Nanobody design against a Clostridium thermarum ATP cone protein

The target was an ATP cone domain-containing protein from Clostridium thermarum.

Target sequence: MKVIKKDRSIQDFDLRKTVLSIERASDDSNESINESDAENIANSITRELNKLGINMIESYKIKDIIIKVLQELGFNGLANIYARGSKQ

Starting nanobody, numbered sequentially along the chain: QVQLQESGGGSVQAGGSLRLSCVASGSISSIASYDWYRQAPGKQRELVAGILRLGVKMYGDFVKGRFTISRDNAKNTVYLQMDSLKPEDTAVYYCAALVRRPDGPLENYWGHGTQVTVSS

Here is the predicted structure of the unmutated complex.
Amino acid sequence: MKVIKKDRSIQDFDLRKTVLSIERASDDSNESINESDAENIANSITRELNKLGINMIESYKIKDIIIKVLQELGFNGLANIYARGSKQ
Amino acid sequence: QVQLQESGGGSVQAGGSLRLSCVASGSISSIASYDWYRQAPGKQRELVAGILRLGVKMYGDFVKGRFTISRDNAKNTVYLQMDSLKPEDTAVYYCAALVRRPDGPLENYWGHGTQVTVSS
């Protein structure tokens, strides 16, 4: 999957860096996540992206999907911190 | 500030197995992920596998379940178990680390690489 950045450049989607950003947001919050939480988050993001059935996506739409996944998994505090601090 | 040393490369026949090791030293508490990359002659370097600080594992699509990344935190060592090897897996394999900086972007550190050769 390709990502269209704000500057219109195109890059490969890197789930690894996405999950690392979520881990950092967790470290900056009172809402710690463990390995099982991180795996569930990563798997849920992958499932949501696959449901779109597209090969290219704008970066702000990926951010929206990540926030939705965090909220649906019950990590509302983490979702708020991610929304404020993430600069993908 | 982070040093990475690969070992375990070598020659093997198709269908065989190898286990690569990477020992990390230096400011290892700052490591956000350990990764394995490979580069075949005339090709771009590509991600093989990564293991994140919390233990989440990720693999390149070409791996298709044949390789397994793991980590021993007591030894500061990351492993790549490579099974069902094919001639197209022939490459130099690099250990890499993404290091988290306090106020900056993630920074890559690279090992020197270890040769894997798979004969038909």

Every structure and outcome here reflects a computational prediction of the interface, not a laboratory measurement.

Round 1 tried Gly55Leu + Leu98Val + Leu106Tyr in the nanobody, and predicted binding was far weaker. Leu98 had rested against the target's Arg16, while the other two positions only grazed the surface. The shorter valine may have lost that support, but no reliable binding arrangement emerged to show it.

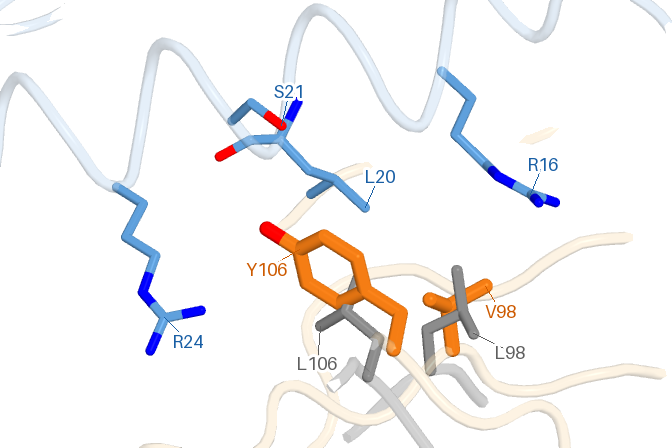
Leu98Val + Leu106Tyr near target Arg16, Leu20 and Arg24, with old side chains gray, new ones orange and target residues blue. Each close-up shows one of several predicted models, with close polar atoms joined by dashes; the text counts only contacts that most of the models share.

With Ala32Leu + Leu52Met + Arg53His, round 2 gave much weaker predicted binding. Ala32 had touched target Leu20, Leu52 had covered target Arg16, Val19 and Leu20, and Arg53 had formed a salt bridge with target Asp27. The new contacts were uncertain, though a shorter, mostly neutral histidine would struggle to keep that bridge.

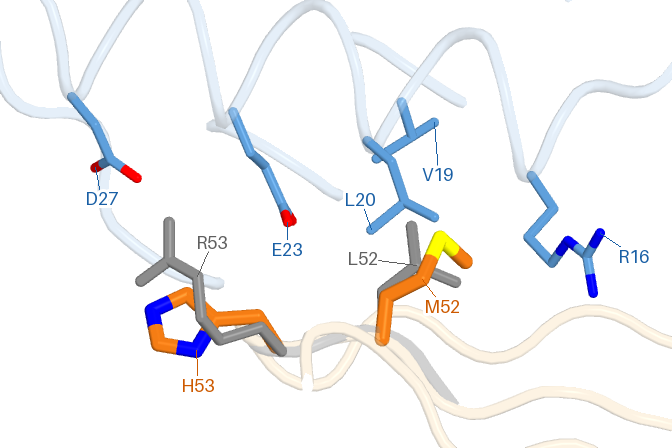
Leu52Met + Arg53His beside target Arg16, Val19, Leu20 and Asp27.

Round 3, Arg53Asn + Gly55His + Met58Gln, also left predicted binding far weaker, and the nanobody could not be placed with confidence. It removed the charge facing target Asp27 and put a polar amide where Met58 had lain against target Leu15, Arg16 and Val19. Either could have been costly.

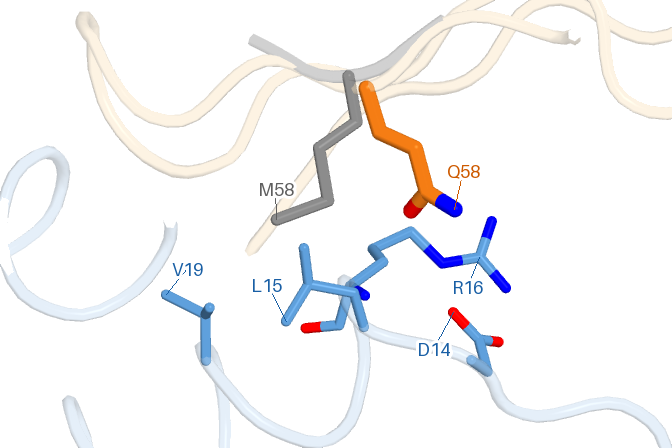
Met58Gln, overlaid on the earlier design's pose, near target Leu15, Arg16 and Val19.

Arg53Gly + Leu98Phe + Pro102Ala + Asp103Tyr made predicted binding much weaker in round 4, with no dependable complex. Glycine could not bridge to target Asp27. The backbone of Pro102 had hydrogen-bonded to target Arg24, and losing the rigid proline may have loosened that part of CDR3.

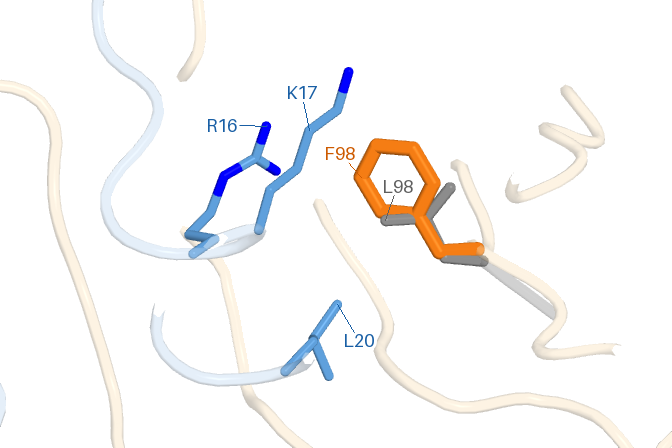
Leu98Phe beside target Arg16, Lys17 and Leu20.

Round 5 combined Asp35Tyr + Leu52Phe + Gly55Lys + Arg101Asp, and binding was predicted to be weaker. Tyrosine removed the charge with which Asp35 had paired with target Arg16, and phenylalanine added bulk beside the same arginine. Crowding was plausible, but the variant's placement stayed unresolved.

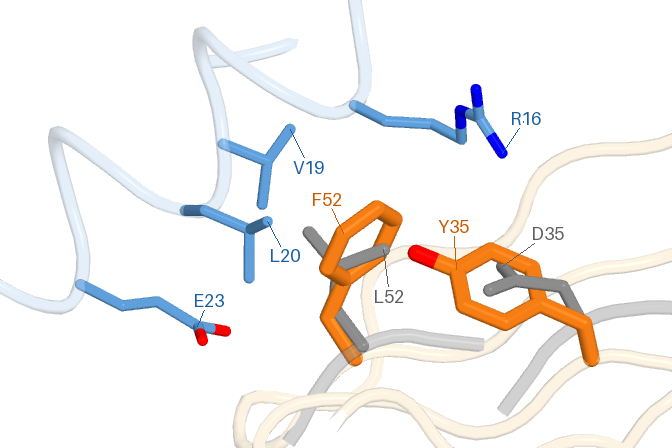
Asp35Tyr + Leu52Phe near target Arg16, Val19 and Leu20.

In round 6, Gly55Tyr + Leu98Trp + Arg100Asp produced far weaker predicted binding and no trustworthy geometry. Arg100 had sat near the like charge of target Arg24, so an acid might have seemed suitable. However, it had also leaned on that arginine and hydrogen-bonded to the backbone of target Leu20, roles a short aspartate probably could not fill.

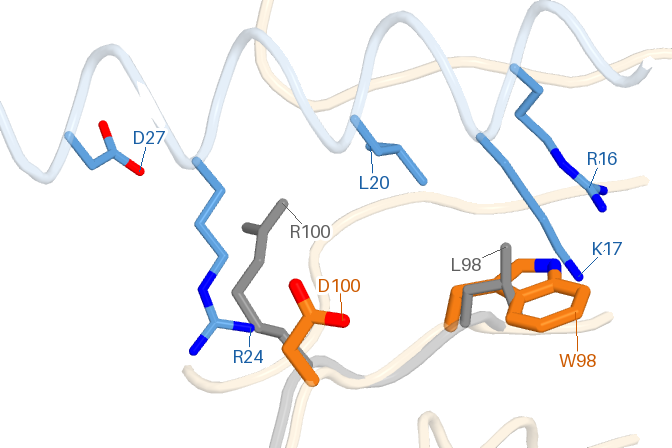
Leu98Trp + Arg100Asp, overlaid on the earlier design's pose, near target Arg16, Leu20 and Arg24.

Round 7 tested Asp35Asn + Leu52Arg + Pro102Asp + Gly104His, and predicted binding was again much weaker. The replacements neutralized the partner of target Arg16 and put a positive charge where Leu52 had met that arginine and its hydrophobic neighbors. Repulsion was a reasonable inference, although the new contacts could not be established.

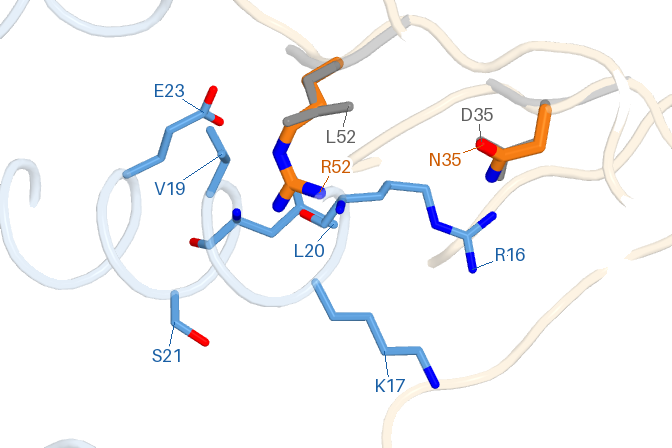
Asp35Asn + Leu52Arg, overlaid on the earlier design's pose, near target Arg16, Val19 and Leu20.

Round 8 tried Ala32Leu + Met58Ile + Leu106Glu, and predicted binding was far stronger. Leu106 had only brushed target Leu20, whereas Glu106 formed a salt bridge with target Arg24. Ile58 kept methionine's contacts with target Leu15 and Arg16 but not Val19, and Leu32 touched target Leu20 less than alanine had.

Elsewhere, Ser33 gained a hydrogen bond to target Arg16 as Tyr37 lost one, and Leu54 reached target Glu35 and Ala38. Leu52 lost contact with target Arg16, and Arg100 lost its bond to the target backbone. The new charge pair was an appealing explanation, but no replacement was tested alone. All three were carried forward as the working design.

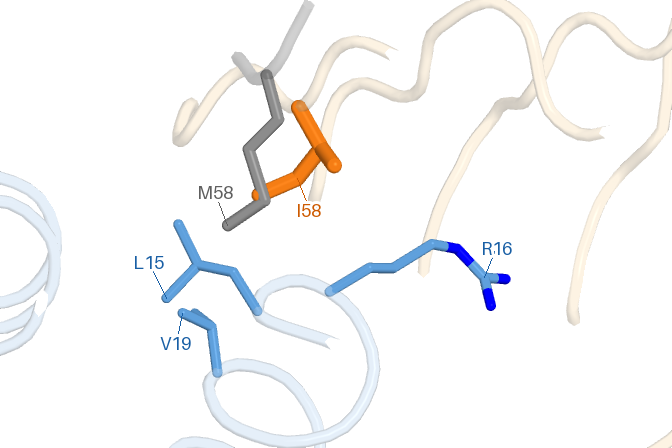
Met58Ile beside target Leu15, Arg16 and Val19.

Asp35Thr + Leu52Arg + Val56Asp, in round 9, gave far weaker predicted binding than the working design and no credible complex. Leu52 had covered target Val19 and Leu20, and Val56 had covered target Val19, Ala38 and Ala42. Charges probably suited this nonpolar patch poorly, and threonine could not keep the salt bridge to target Arg16.

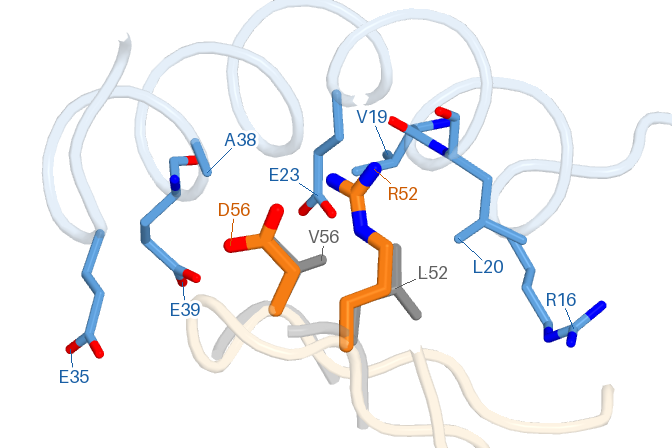
Leu52Arg + Val56Asp, overlaid on the earlier design's pose, near target Val19, Leu20 and Ala38.

Round 10 made Leu32Tyr + Asp35Trp + Leu52Ile + Ile58Leu, leaving predicted binding much weaker and the placement uncertain. The exchanges at 52 and 58 kept hydrophobic character but altered the branching against the target helix. Tryptophan, which removed the acid facing target Arg16, was more drastic, though its share could not be separated.

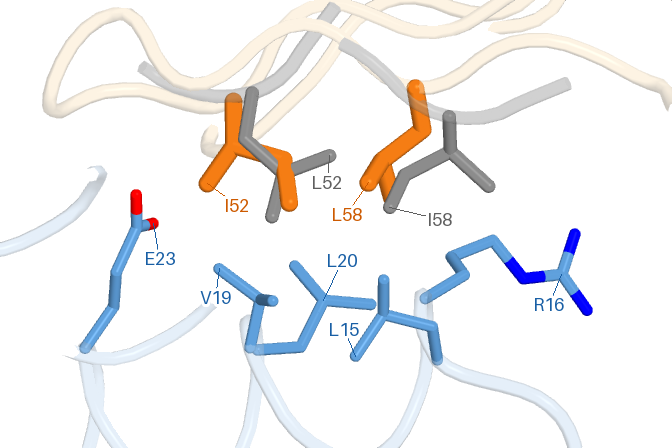
Leu52Ile + Ile58Leu near target Leu15, Arg16, Val19 and Leu20.

For Leu54Arg + Ile58Pro + Leu98Phe in round 11, predicted binding was weaker. Arg54 kept leucine's contacts and added a salt bridge to target Asp27 and a hydrogen bond to the backbone of target Ile33. Phe98 still met target Leu20, and Leu47 gained contact with target Arg16, but Pro58 lost target Leu15. That loss, or proline's constraint on the backbone, may have outweighed the gains.

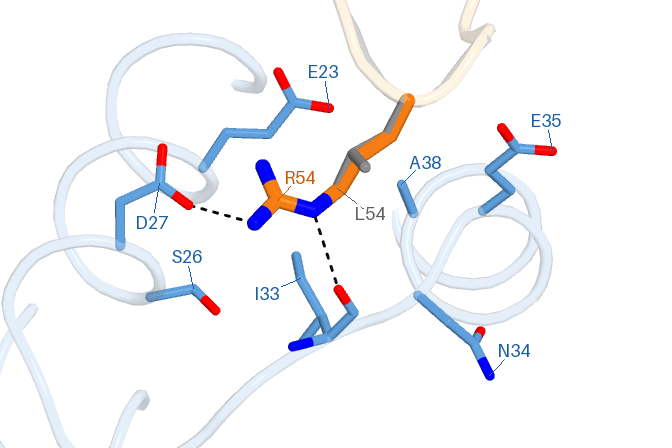
Leu54Arg among target Glu23, Asp27, Ile33, Glu35 and Ala38.

Round 12 introduced Ser33Thr + Leu54Ile + Ile58Tyr + Arg100Asp, and predicted binding became far weaker. In the working design, Arg100 bridged to target Asp27, so aspartate may have turned attraction into repulsion. Without a reliable structure, the effects of the other three replacements could not be judged.

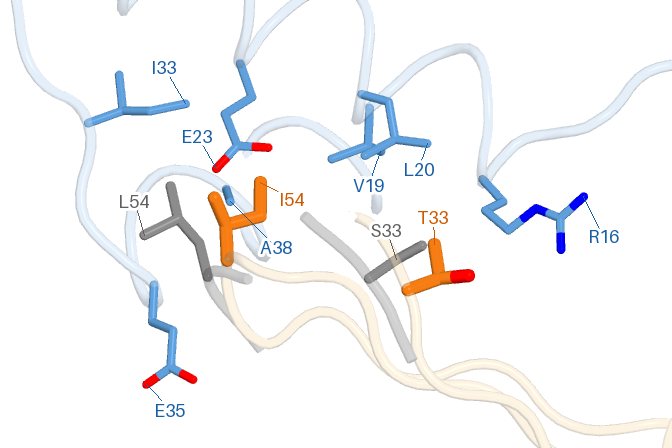
Ser33Thr + Leu54Ile near target Arg16, Glu23, Ile33 and Ala38.

Leu52Arg + Arg53Gly + Val56Met + Glu106Asp followed in round 13, with much weaker predicted binding and no settled arrangement. Charge again replaced the leucine over target Val19 and Leu20, and Arg53's bridge to target Asp27 was removed. Asp106 kept its charge but may have been too short to reach target Arg24.

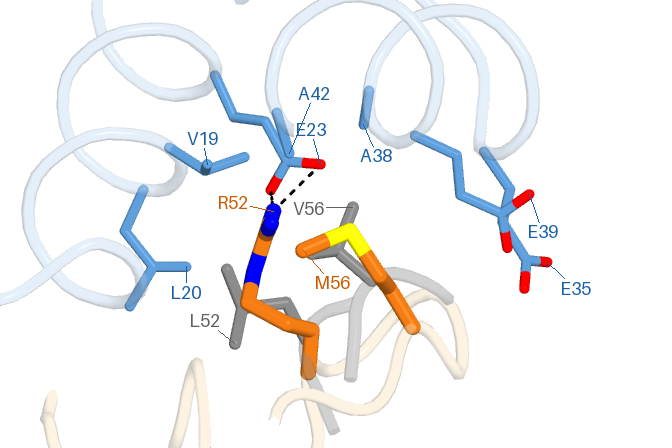
Leu52Arg + Val56Met near target Val19, Leu20, Ala38 and Ala42.

In round 14, Leu32Met + Ser33Glu + Leu54Arg made predicted binding far weaker. Ser33 had hydrogen-bonded to target Arg16, and Leu54 had nestled among target Glu23, Ile33, Glu35 and Ala38. Glutamate might have complemented the arginine, but perhaps it was too large or too near the binder's own Asp35. The modelled complex was too uncertain to tell.

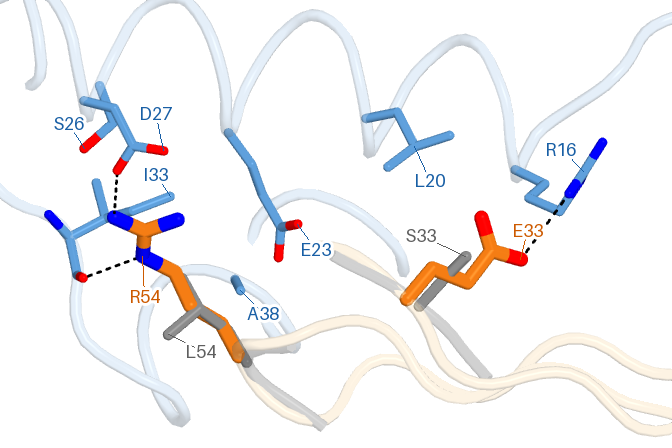
Ser33Glu + Leu54Arg near target Arg16, Glu23, Asp27 and Ile33.

Round 15 combined Ser30Gly + Leu32Met + Ser33Ala + Pro105Ser, and binding was predicted to be stronger. Where Leu32 had skimmed target Leu20, Met32 lay against both Leu20 and Arg24, perhaps because its unbranched chain could follow the helix surface. Ala33 gave up the hydrogen bond to target Arg16, and positions 30 and 105 made no consistent contact before or after. Arg53 gained a salt bridge to target Glu23, and Arg100 settled against target Arg24. All four replacements entered the working design.

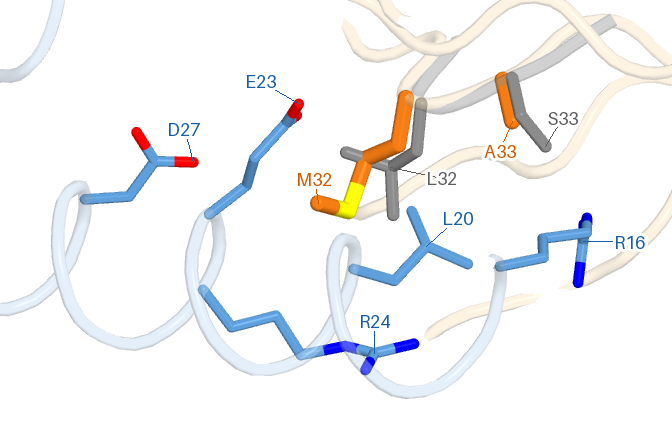
Leu32Met + Ser33Ala beside target Arg16, Leu20 and Arg24.

With Tyr34Thr + Arg53Lys + Ile58Phe + Pro102Ser, round 16 gave weaker predicted binding. Lys53 held target Asp27 but not Glu23, possibly because it lacked arginine's broad charged group. Phe58 added target Val19, while positions 34 and 102 still had no steady contact. Met32, Leu52 and Leu54 made new contacts with target Glu23, but Leu54 lost target Glu35 and Val56 lost target Ala42.

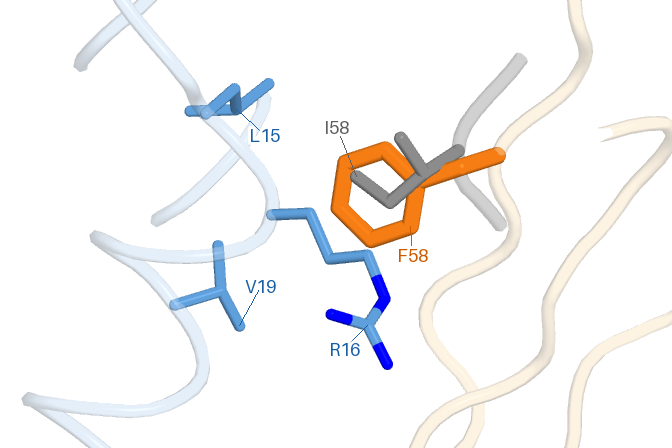
Ile58Phe beside target Leu15, Arg16 and Val19.

Round 17 tested Met32Arg + Arg53Lys + Lys57Ile + Ile58Phe, and predicted binding was weaker. Arg32 traded packing against target Leu20 and Arg24 for a salt bridge to target Asp27, while Lys53 kept neither of arginine's bridges. Contacts at 57 and 58 were unchanged. Leu54 gained target Asn34, but Val56 lost target Val19 and Ala42. The new charge pair apparently did not repay these losses.

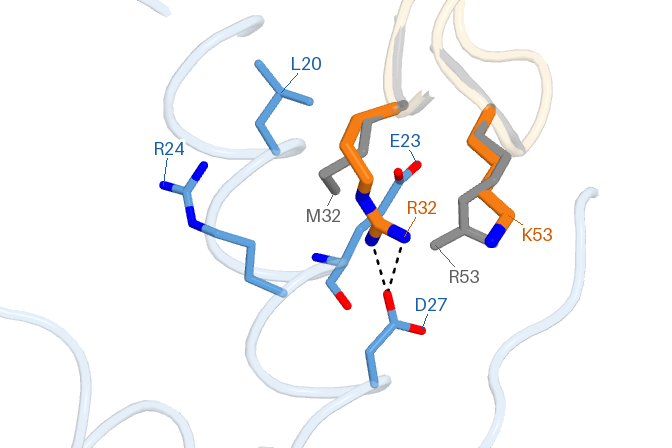
Met32Arg + Arg53Lys near target Leu20, Glu23, Arg24 and Asp27.

The best design overall was the working design from round 15, with far stronger predicted binding than the start. It differed from the starting nanobody by Ser30Gly + Ala32Met + Ser33Ala + Met58Ile + Pro105Ser + Leu106Glu.

Final sequence: QVQLQESGGGSVQAGGSLRLSCVASGSISGIMAYDWYRQAPGKQRELVAGILRLGVKIYGDFVKGRFTISRDNAKNTVYLQMDSLKPEDTAVYYCAALVRRPDGSEENYWGHGTQVTVSS

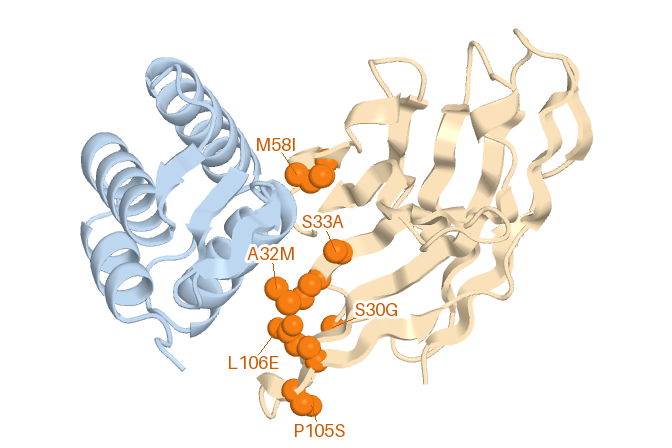
The whole final complex, with the target pale blue, the binder pale orange and side chains that differ from the start as orange spheres.

The predictions favored a binder that covered the target's nonpolar surface with medium-sized hydrophobic side chains. Met32, Leu52 and Leu98 gathered around target Leu20, and Ile58 met target Leu15 and Arg16. Val56 lay over target Val19, Ala38 and Ala42, and Leu54 sat beside target Ile33. They also favored complementary charges around that patch: Asp35 for target Arg16, Glu106 for target Arg24, Arg53 for target Glu23 and Asp27, and Arg100, which finally paired with target Asp28.

The predictions disfavored combinations that removed Asp35 or Arg53, reversed the charge at 100, put charges at 52, 54 or 56, enlarged Gly55, or placed aromatic rings at 58 or 98. Because replacements always came in groups, these were patterns rather than verdicts on single residues, and an added salt bridge did not by itself ensure stronger predicted binding.